Engineer: What is the target?

Analyst: A PEP-utilising enzyme mobile domain-containing protein from Patescibacteria, possibly just one domain of it. The site is a helical stretch with neighbouring loops and a bit of strand.

Engineer: The target sequence is MQFKGISACPGKASGLVCIINHTDQFAHCTEENIVLLNQVKPNAALAKKVKAILAVHGGVTSHAAIVARENNKPAIVGLSEEILWKIKNGDMVEVDAEKGIVRKID

The starting binder, a nanobody, is DVQLQASGGGSVQAGGSLRLSCVASQNITDGNDSGWYRQVPGSQRERVALIYRKKTIYAGSVEGRFTISRDNAKNSIYLQMNNLKPEDSAVYYCRAYIGKSYWGQGTQVTVSS

Predicted structure:
């Protein structure tokens, strides 16, 4: 199962999804995670901690895209809300940010 | 590998102007963001200005006083700083995104009362 978005910062990563709907959930993510942002602006600390950044909506000049590039963190933005229905916290994903592809590992 | 050389810092009285320059060792393109950042000792580095294609973004504290520009033919990014204030004193760093972010070594700006 794959999802397509806009490449914001190239790179590849694999890890467990950590879904963020509110900024108070940043502490839920660890260095083992790929963060999935639901219209929440990341900060530098979160970007440095996680393996990759995924964002629902947004473009190459969005805050998530800028923060990712500043920290050289693989990132995909502009993901459809569909991903929130099909991916849950703790799911394993592979991220190919250059191609803008997120793949759920079953 | 890409190297960035920042220059143009110095000491100036409040109300004065400085122009920072940042030269990259490889091509800078419109399709990648570039910017200027500043840091005072004991604080985190803050974003001052960004440029991406035709779009510019400034920190609220410098808007109307600072202007970022880019000259792709010279692989250079500039920051024109007008009406400088003591709170603008910091080490200024340039960043250029060329497949990844590269950072310059910084140039000191000191604004005296």
């Amino acid at each position: 199962m794959q999802f397509k978005g806009i490449s914001a910062c190239p790179g590849k990563a694999s890890g467990l999804v950590c879904i963020i709907n509110h900024t108070d959930q940043f502490a839920h993510c660890t260095e083992e995670n790929i963060v999935l942002l639901n219209q929440v602006k990341p900060n530098a600390a979160l970007a440095k901690k996680v393996k990759a950044i995924l964002a629902v909506h947004g473009g190459v000049t969005s805050h998530a895209a800028i923060v990712a590039r500043e920290n050289n963190k693989p990132a995909i933005v502009g993901l459809s809300e569909e991903i929130l229905w099909k991916i849950k916290n703790g799911d394993m994903v592979e991220v190919d940010a250059e191609k803008g592809i997120v793949r759920k590992i079953d | 590998d890409v190297q960035l050389q920042a220059s143009g810092g110095g000491s100036v009285q409040a109300g004065g102007s400085l122009r920072l320059s940042c030269v990259a060792s490889q091509n800078i393109t419109d399709g990648n963001d570039s910017g200027w950042y500043r840091q005072v000792p004991g604080s985190q580095r803050e974003r001052v200005a960004l440029i991406y294609r035709k779009k510019t973004i400034y920190a609220g504290s410098v808007e109307g006083r600072f202007t970022i520009s880019r000259d792709n033919a010279k692989n250079s990014i500039y920051l024109q700083m007008n009406n400088l204030k003591p709170e603008d004193s910091a080490v200024y760093y340039c960043r250029a995104y060329i497949g990844k972010s590269y950072w310059g070594q910084g140039t000191q700006v000191t604004v005296s009362s």

Analyst: Numbering is sequential along each chain, with no antibody scheme. Every structure and binding effect here is computed, so however plausible, none is a measurement.

Engineer: Does mutating the nanobody's leucine 50 to aspartate, tyrosine 52 to asparagine and tyrosine 97 to aspartate impair binding?

Analyst: Yes, predicted binding is impaired. In CDR2, Leu50 rests on target Ile66, and Tyr52 on target Val60 and Thr61. In CDR3, Tyr97 lies against target Cys9 and Arg69. The candidate has no reliable pose. Smaller polar side chains probably sacrifice packing, but no single mutation can be blamed.

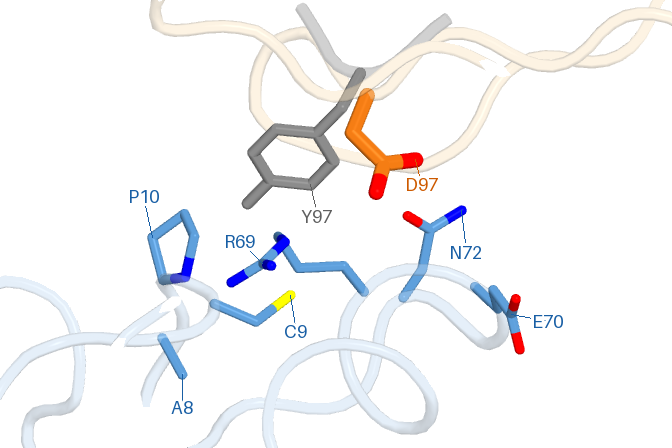
Tyrosine 97 to aspartate near target Cys9 and Arg69, with the old side chain gray, the new one orange and target residues blue. Dashes in these pictures mark polar contacts in a single prediction; the text counts only contacts that most of the models share.

Engineer: Would you keep or drop tyrosine 52 to isoleucine alone?

Analyst: Drop it; predicted binding suffers. The ring's contact with target Val60 and Thr61 gives way to an uncertain pose, suggesting that hydrophobicity alone is not enough here.

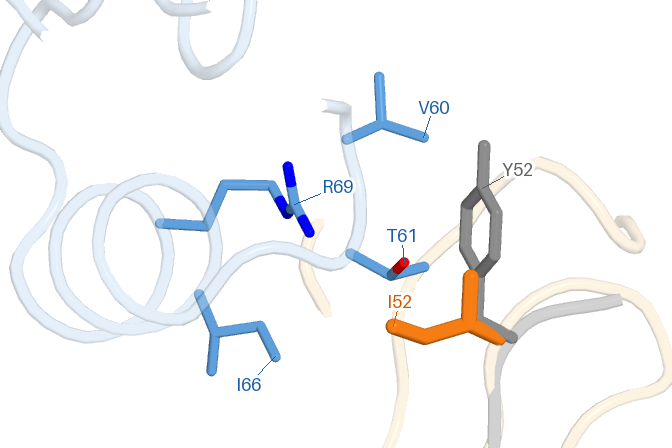
Tyrosine 52 to isoleucine near target Val60 and Thr61.

Engineer: Does serine 101 to lysine make the association less stable?

Analyst: Yes, it is computed to be less stable. Ser101, in CDR3, hydrogen-bonds to target Arg69's backbone, and its own backbone bonds to target Asn72. With lysine, no dependable pose emerges; a long side chain may not fit so close to the target's main chain.

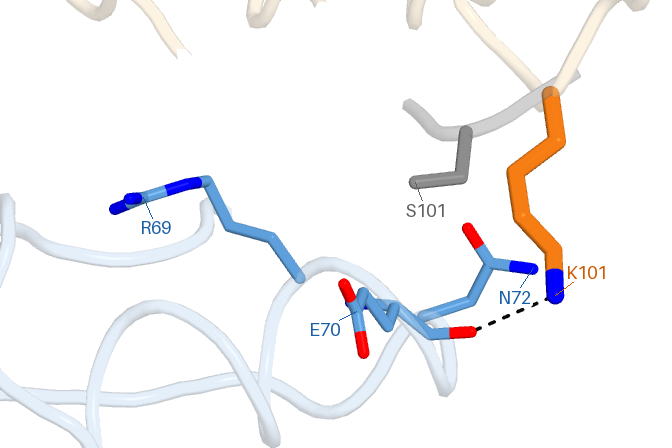
Serine 101 to lysine near target Arg69, Glu70 and Asn72.

Engineer: With aspartate 33 to glutamate, leucine 50 to serine and tyrosine 52 to phenylalanine, is the binder stronger or weaker?

Analyst: Weaker, by prediction. Asp33, in CDR1, forms a salt bridge with target Arg69. Glutamate keeps the charge but lengthens the reach, serine removes bulk beside target Ile66, and phenylalanine lacks the hydroxyl. The pose is unresolved, and the effects can't be separated.

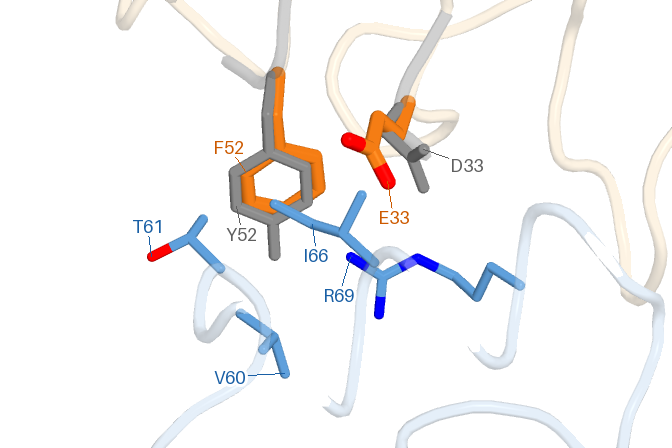
Tyrosine 52 to phenylalanine and aspartate 33 to glutamate near target Val60, Thr61 and Arg69.

Engineer: Do tyrosine 52 to lysine, tyrosine 97 to glutamine and glycine 99 to tyrosine compromise recognition?

Analyst: Yes, modelled recognition is compromised, with no trustworthy pose. Two packing rings disappear, while a bulky one appears in CDR3 where Gly99 only grazes target Pro10. Any of these could matter.

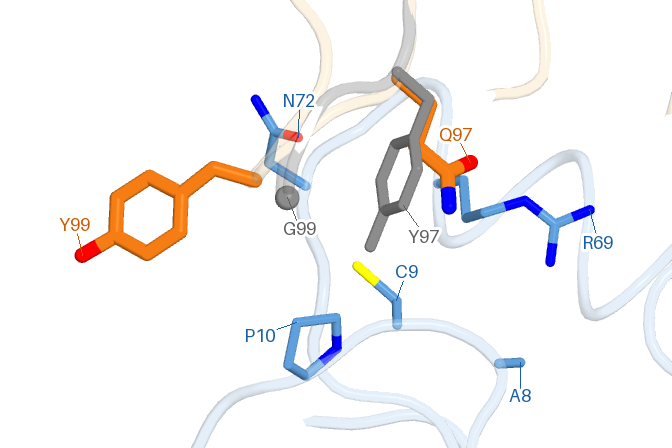
Tyrosine 97 to glutamine and glycine 99 to tyrosine near target Cys9, Pro10 and Arg69.

Engineer: Does tyrosine 97 to tryptophan impair binding?

Analyst: No, it greatly improves predicted binding. Tyrosine packs against target Cys9 and Arg69, tryptophan against Pro10 and Arg69. The broader ring plausibly suits both proline's ring and arginine's flat, charged tip. The nanobody's Asn32 also gains packing and a hydrogen bond with Arg69, and its framework Trp103 now meets target Glu70. This becomes the baseline.

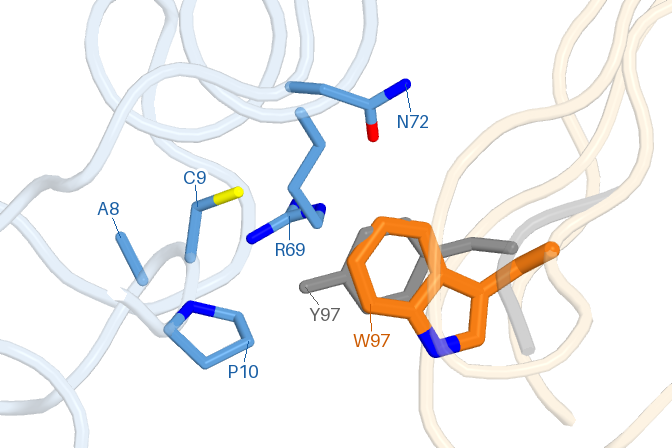
Tyrosine 97 to tryptophan near target Cys9, Pro10 and Arg69.

Engineer: Would you keep or drop glycine 31 to aspartate, lysine 55 to leucine and lysine 100 to arginine together?

Analyst: Keep them; predicted binding improves, and all three join the baseline. Position 31, in CDR1, has no persistent target contact either way. In CDR2, Leu55 trades lysine's hydrogen bond with target Thr61 for a light touch. In CDR3, Arg100 packs against target Asn72 as lysine does. These contacts don't explain the gain or single out a mutation.

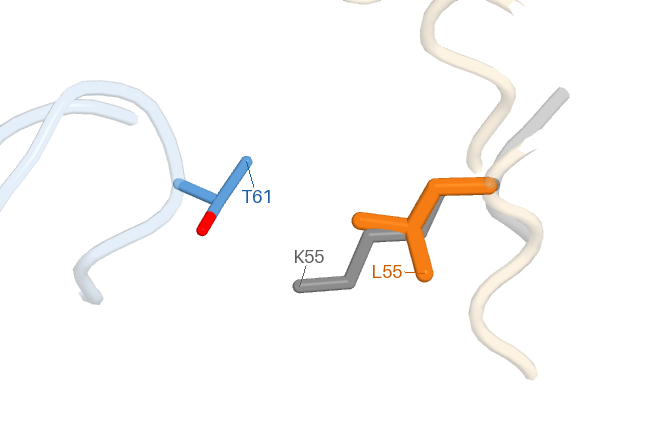
Lysine 55 to leucine beside target Thr61.

Engineer: Does serine 101 to isoleucine destabilise the association?

Analyst: Yes, the modelled association is far less stable, and the pose is uncertain. Isoleucine has no hydroxyl to offer target Arg69's backbone, and its branching may crowd the backbone bond to target Asn72.

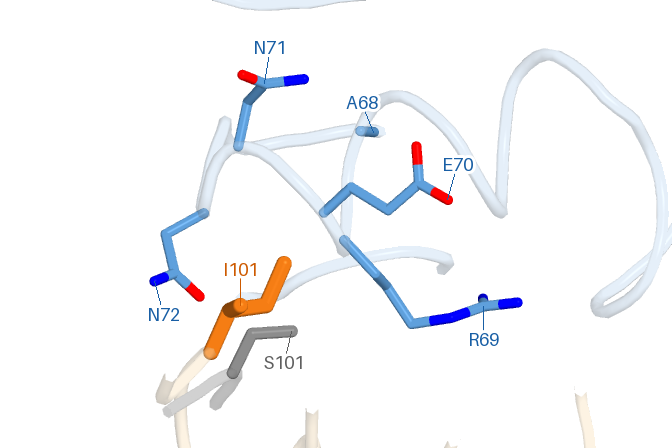
Serine 101 to isoleucine near target Arg69 and Asn72.

Engineer: Would arginine 100 to serine give a stronger or weaker binder?

Analyst: A much weaker one is predicted, without a settled pose. Serine is probably too short to replace arginine's packing against target Asn72, and it also loses the positive charge.

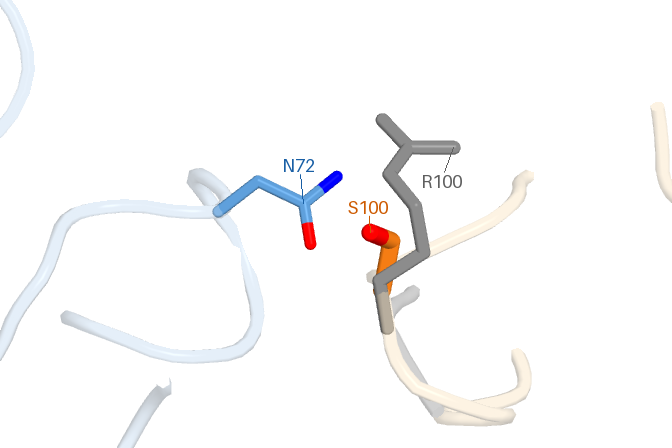
Arginine 100 to serine beside target Asn72.

Engineer: Do aspartate 33 to histidine, glycine 99 to alanine and serine 101 to tryptophan compromise recognition?

Analyst: Yes, severely, in the prediction, and no clear pose remains. Histidine removes the negative charge facing target Arg69, alanine restricts the loop near target Pro10, and tryptophan replaces a small hydrogen-bonding residue. Their shares of the loss are unknown.

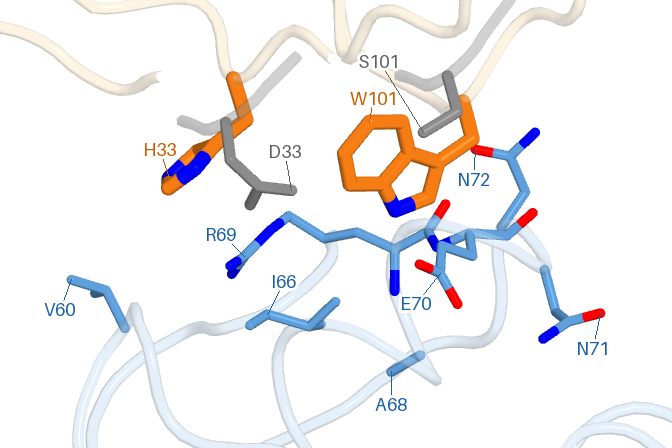
Aspartate 33 to histidine and serine 101 to tryptophan near target Arg69 and Asn72.

Engineer: Does arginine 100 to aspartate impair binding?

Analyst: Yes, predicted binding is heavily impaired. Packing against target Asn72 again gives way to an unreliable pose. Since neutral serine also fares badly, lost length or lost positive charge is a likelier cause than the acid itself.

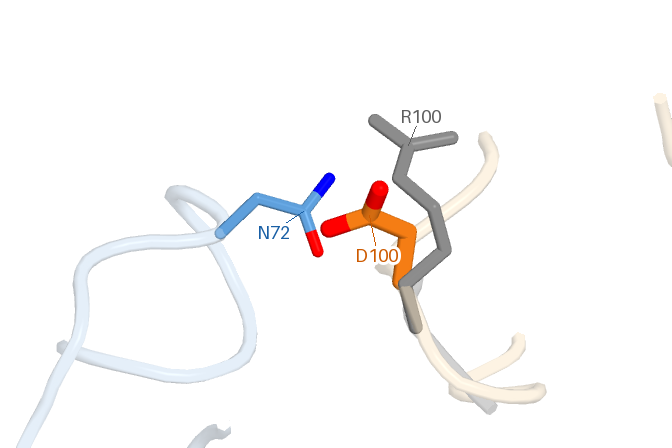
Arginine 100 to aspartate beside target Asn72.

Engineer: Would you keep or drop leucine 50 to isoleucine, tyrosine 52 to lysine and leucine 55 to alanine?

Analyst: Drop them; computed binding suffers badly, and the nanobody can't be placed with confidence. Together they reshape the CDR2 surface facing target Ile66, Val60 and Thr61. Losing the ring could contribute, as with isoleucine at 52, but this candidate doesn't isolate it.

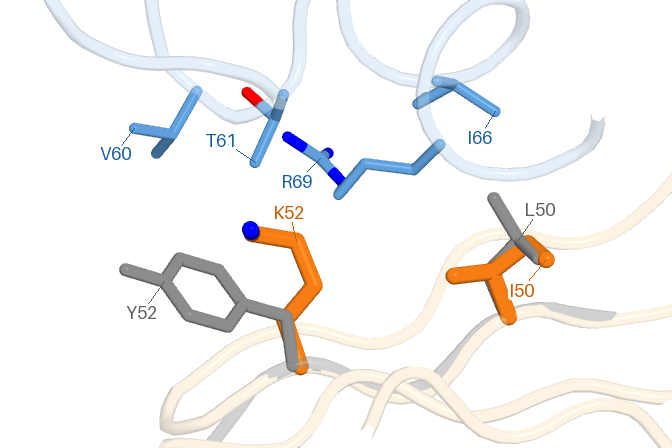
Tyrosine 52 to lysine and leucine 50 to isoleucine near target Val60, Thr61 and Ile66.

Engineer: Does asparagine 32 to aspartate make the association less stable?

Analyst: Yes, far less stable in the model. Asn32, in CDR1, packs against and hydrogen-bonds to target Arg69, whereas aspartate holds no lasting contact despite its complementary charge. The framework also loses Arg47's packing on target Ile66 and Trp103's hydrogen bond to target Glu70's backbone. Perhaps a third acid between the nanobody's Asp31 and Asp33 unsettles the loop.

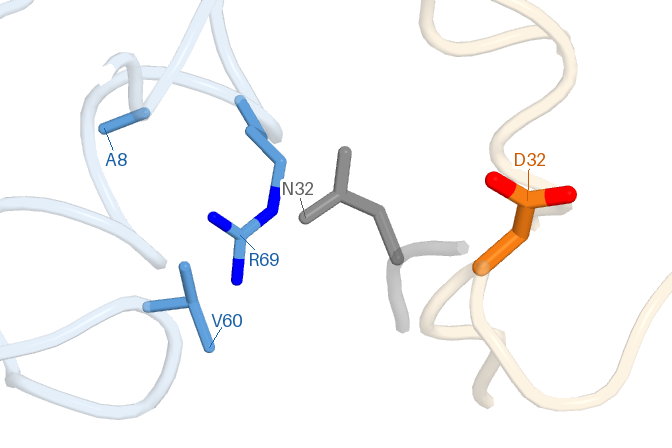
Asparagine 32 to aspartate near target Ala8, Val60 and Arg69.

Engineer: Is the binder stronger or weaker with serine 101 to leucine?

Analyst: Much weaker, as predicted here. The nanobody adopts a different pose, in which Leu101 merely brushes target Gln39 and Glu81. The hydrogen bonds to target Arg69 and Asn72 are gone, suggesting that serine helps set the original orientation.

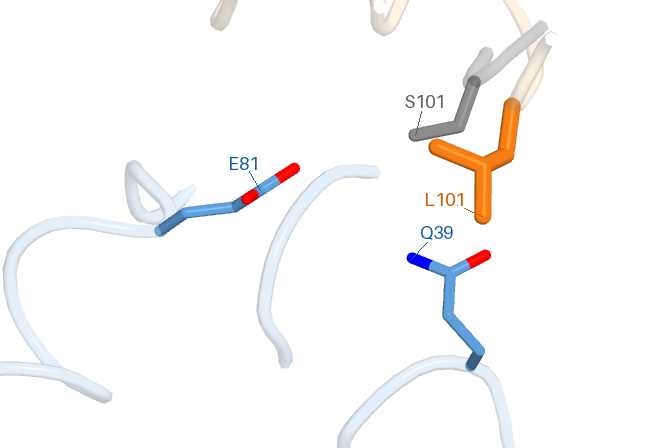
Serine 101 to leucine near target Gln39 and Glu81, with the old binder laid onto the new pose.

Engineer: Do asparagine 32 to phenylalanine, aspartate 33 to histidine and tyrosine 52 to phenylalanine compromise recognition?

Analyst: Yes, predicted recognition falls sharply, leaving no credible pose. Both CDR1 partners of target Arg69 are replaced, and the ring on target Val60 and Thr61 loses its hydroxyl. Which matters most is unclear.

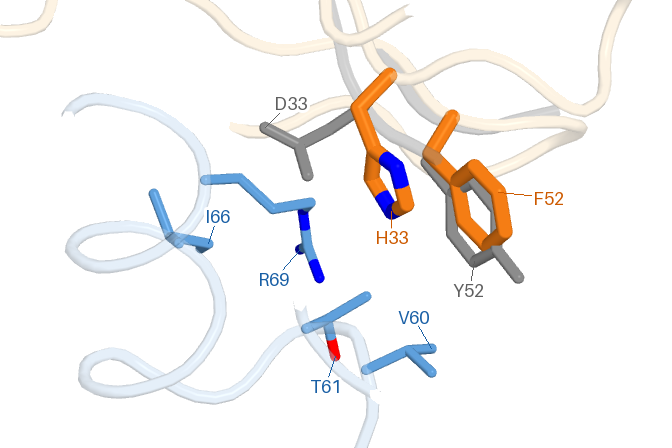
Aspartate 33 to histidine and tyrosine 52 to phenylalanine near target Val60, Thr61 and Arg69.

Engineer: Does asparagine 32 to glycine impair binding?

Analyst: No, it improves predicted binding and enters the baseline. Glycine gives up the hydrogen bond and hardly reaches target Arg69, while the nanobody's Arg47 gains packing against target Glu70. That bond is evidently dispensable, so its loss alone can't explain the aspartate result. A flexible, uncharged residue may let the loop settle better.

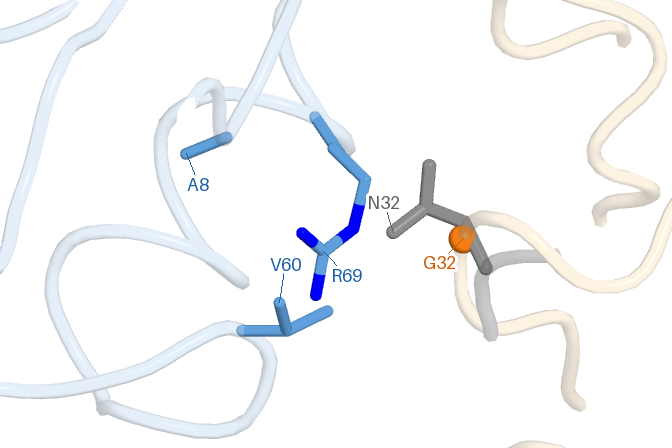
Asparagine 32 to glycine near target Ala8, Val60 and Arg69.

Engineer: Would you keep or drop arginine 95 to glutamine, glycine 99 to tyrosine and arginine 100 to alanine?

Analyst: Drop them; predicted binding suffers greatly, and the pose is undetermined. CDR3 loses the arginines lying against target Glu70 and Asn72 and gains bulk near target Pro10. Shortening residue 100 is costly alone with serine or aspartate, so this says little about the other two mutations.

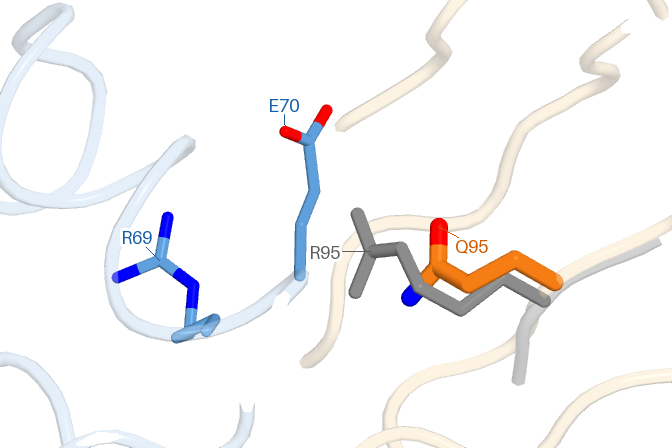
Arginine 95 to glutamine near target Arg69 and Glu70.

Engineer: With Gly32 in the baseline, does serine 101 to leucine destabilise the association?

Analyst: Yes, the computed association is far less stable, this time with no convincing pose. The CDR1 mutation apparently can't compensate for losing serine's fit against target Arg69 and Asn72.

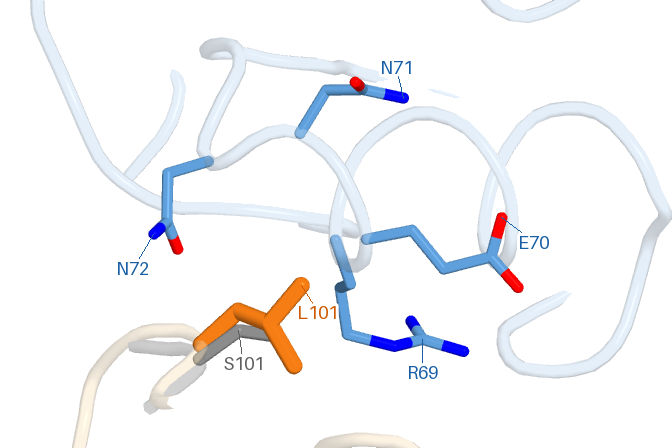
Serine 101 to leucine near target Arg69, Glu70 and Asn72.

Engineer: Which design is best overall?

Analyst: The one carrying Asp31, Gly32, Leu55, Trp97 and Arg100. Its modelled interface is confident, and it is predicted to bind far better than the start. Its sequence is DVQLQASGGGSVQAGGSLRLSCVASQNITDDGDSGWYRQVPGSQRERVALIYRKLTIYAGSVEGRFTISRDNAKNSIYLQMNNLKPEDSAVYYCRAWIGRSYWGQGTQVTVSS

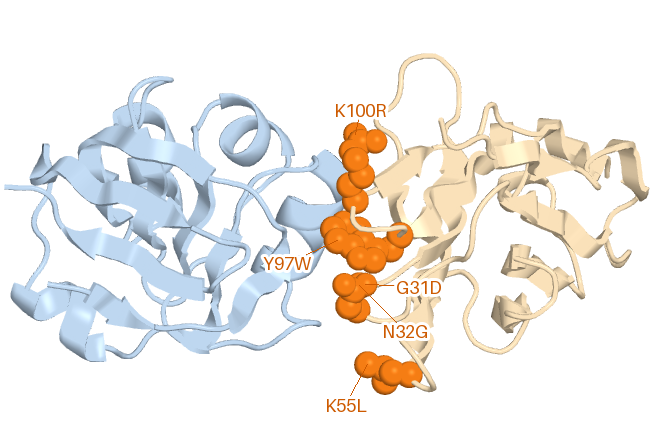
The final complex, with the target pale blue, the binder pale orange and side chains that differ from the start as orange spheres.

Engineer: What does this target want from a binder?

Analyst: The predictions favor surrounding target Arg69 and Glu70. Arg69 takes a salt bridge from the binder's Asp33, a backbone hydrogen bond from Ser101 and packing from Trp97, whose broad ring also covers target Cys9 and Pro10 in the final design. Glu70 takes a hydrogen bond from the binder's framework Tyr37, a salt bridge from Arg47 and packing from Arg95 and Trp103, though none of these four is tested alone.

Around that core, they favor leucine at binder position 50 against target Ile66, tyrosine at 52 against target Val60 and Thr61, a long basic residue at 100 against target Asn72, and glycine at 32. They weigh against bulk at 101, short side chains at 100, aspartate at 32 and giving up the rings at 52 or 97, although the evidence for keeping a ring at 97, or leucine at 50, comes from combined mutations.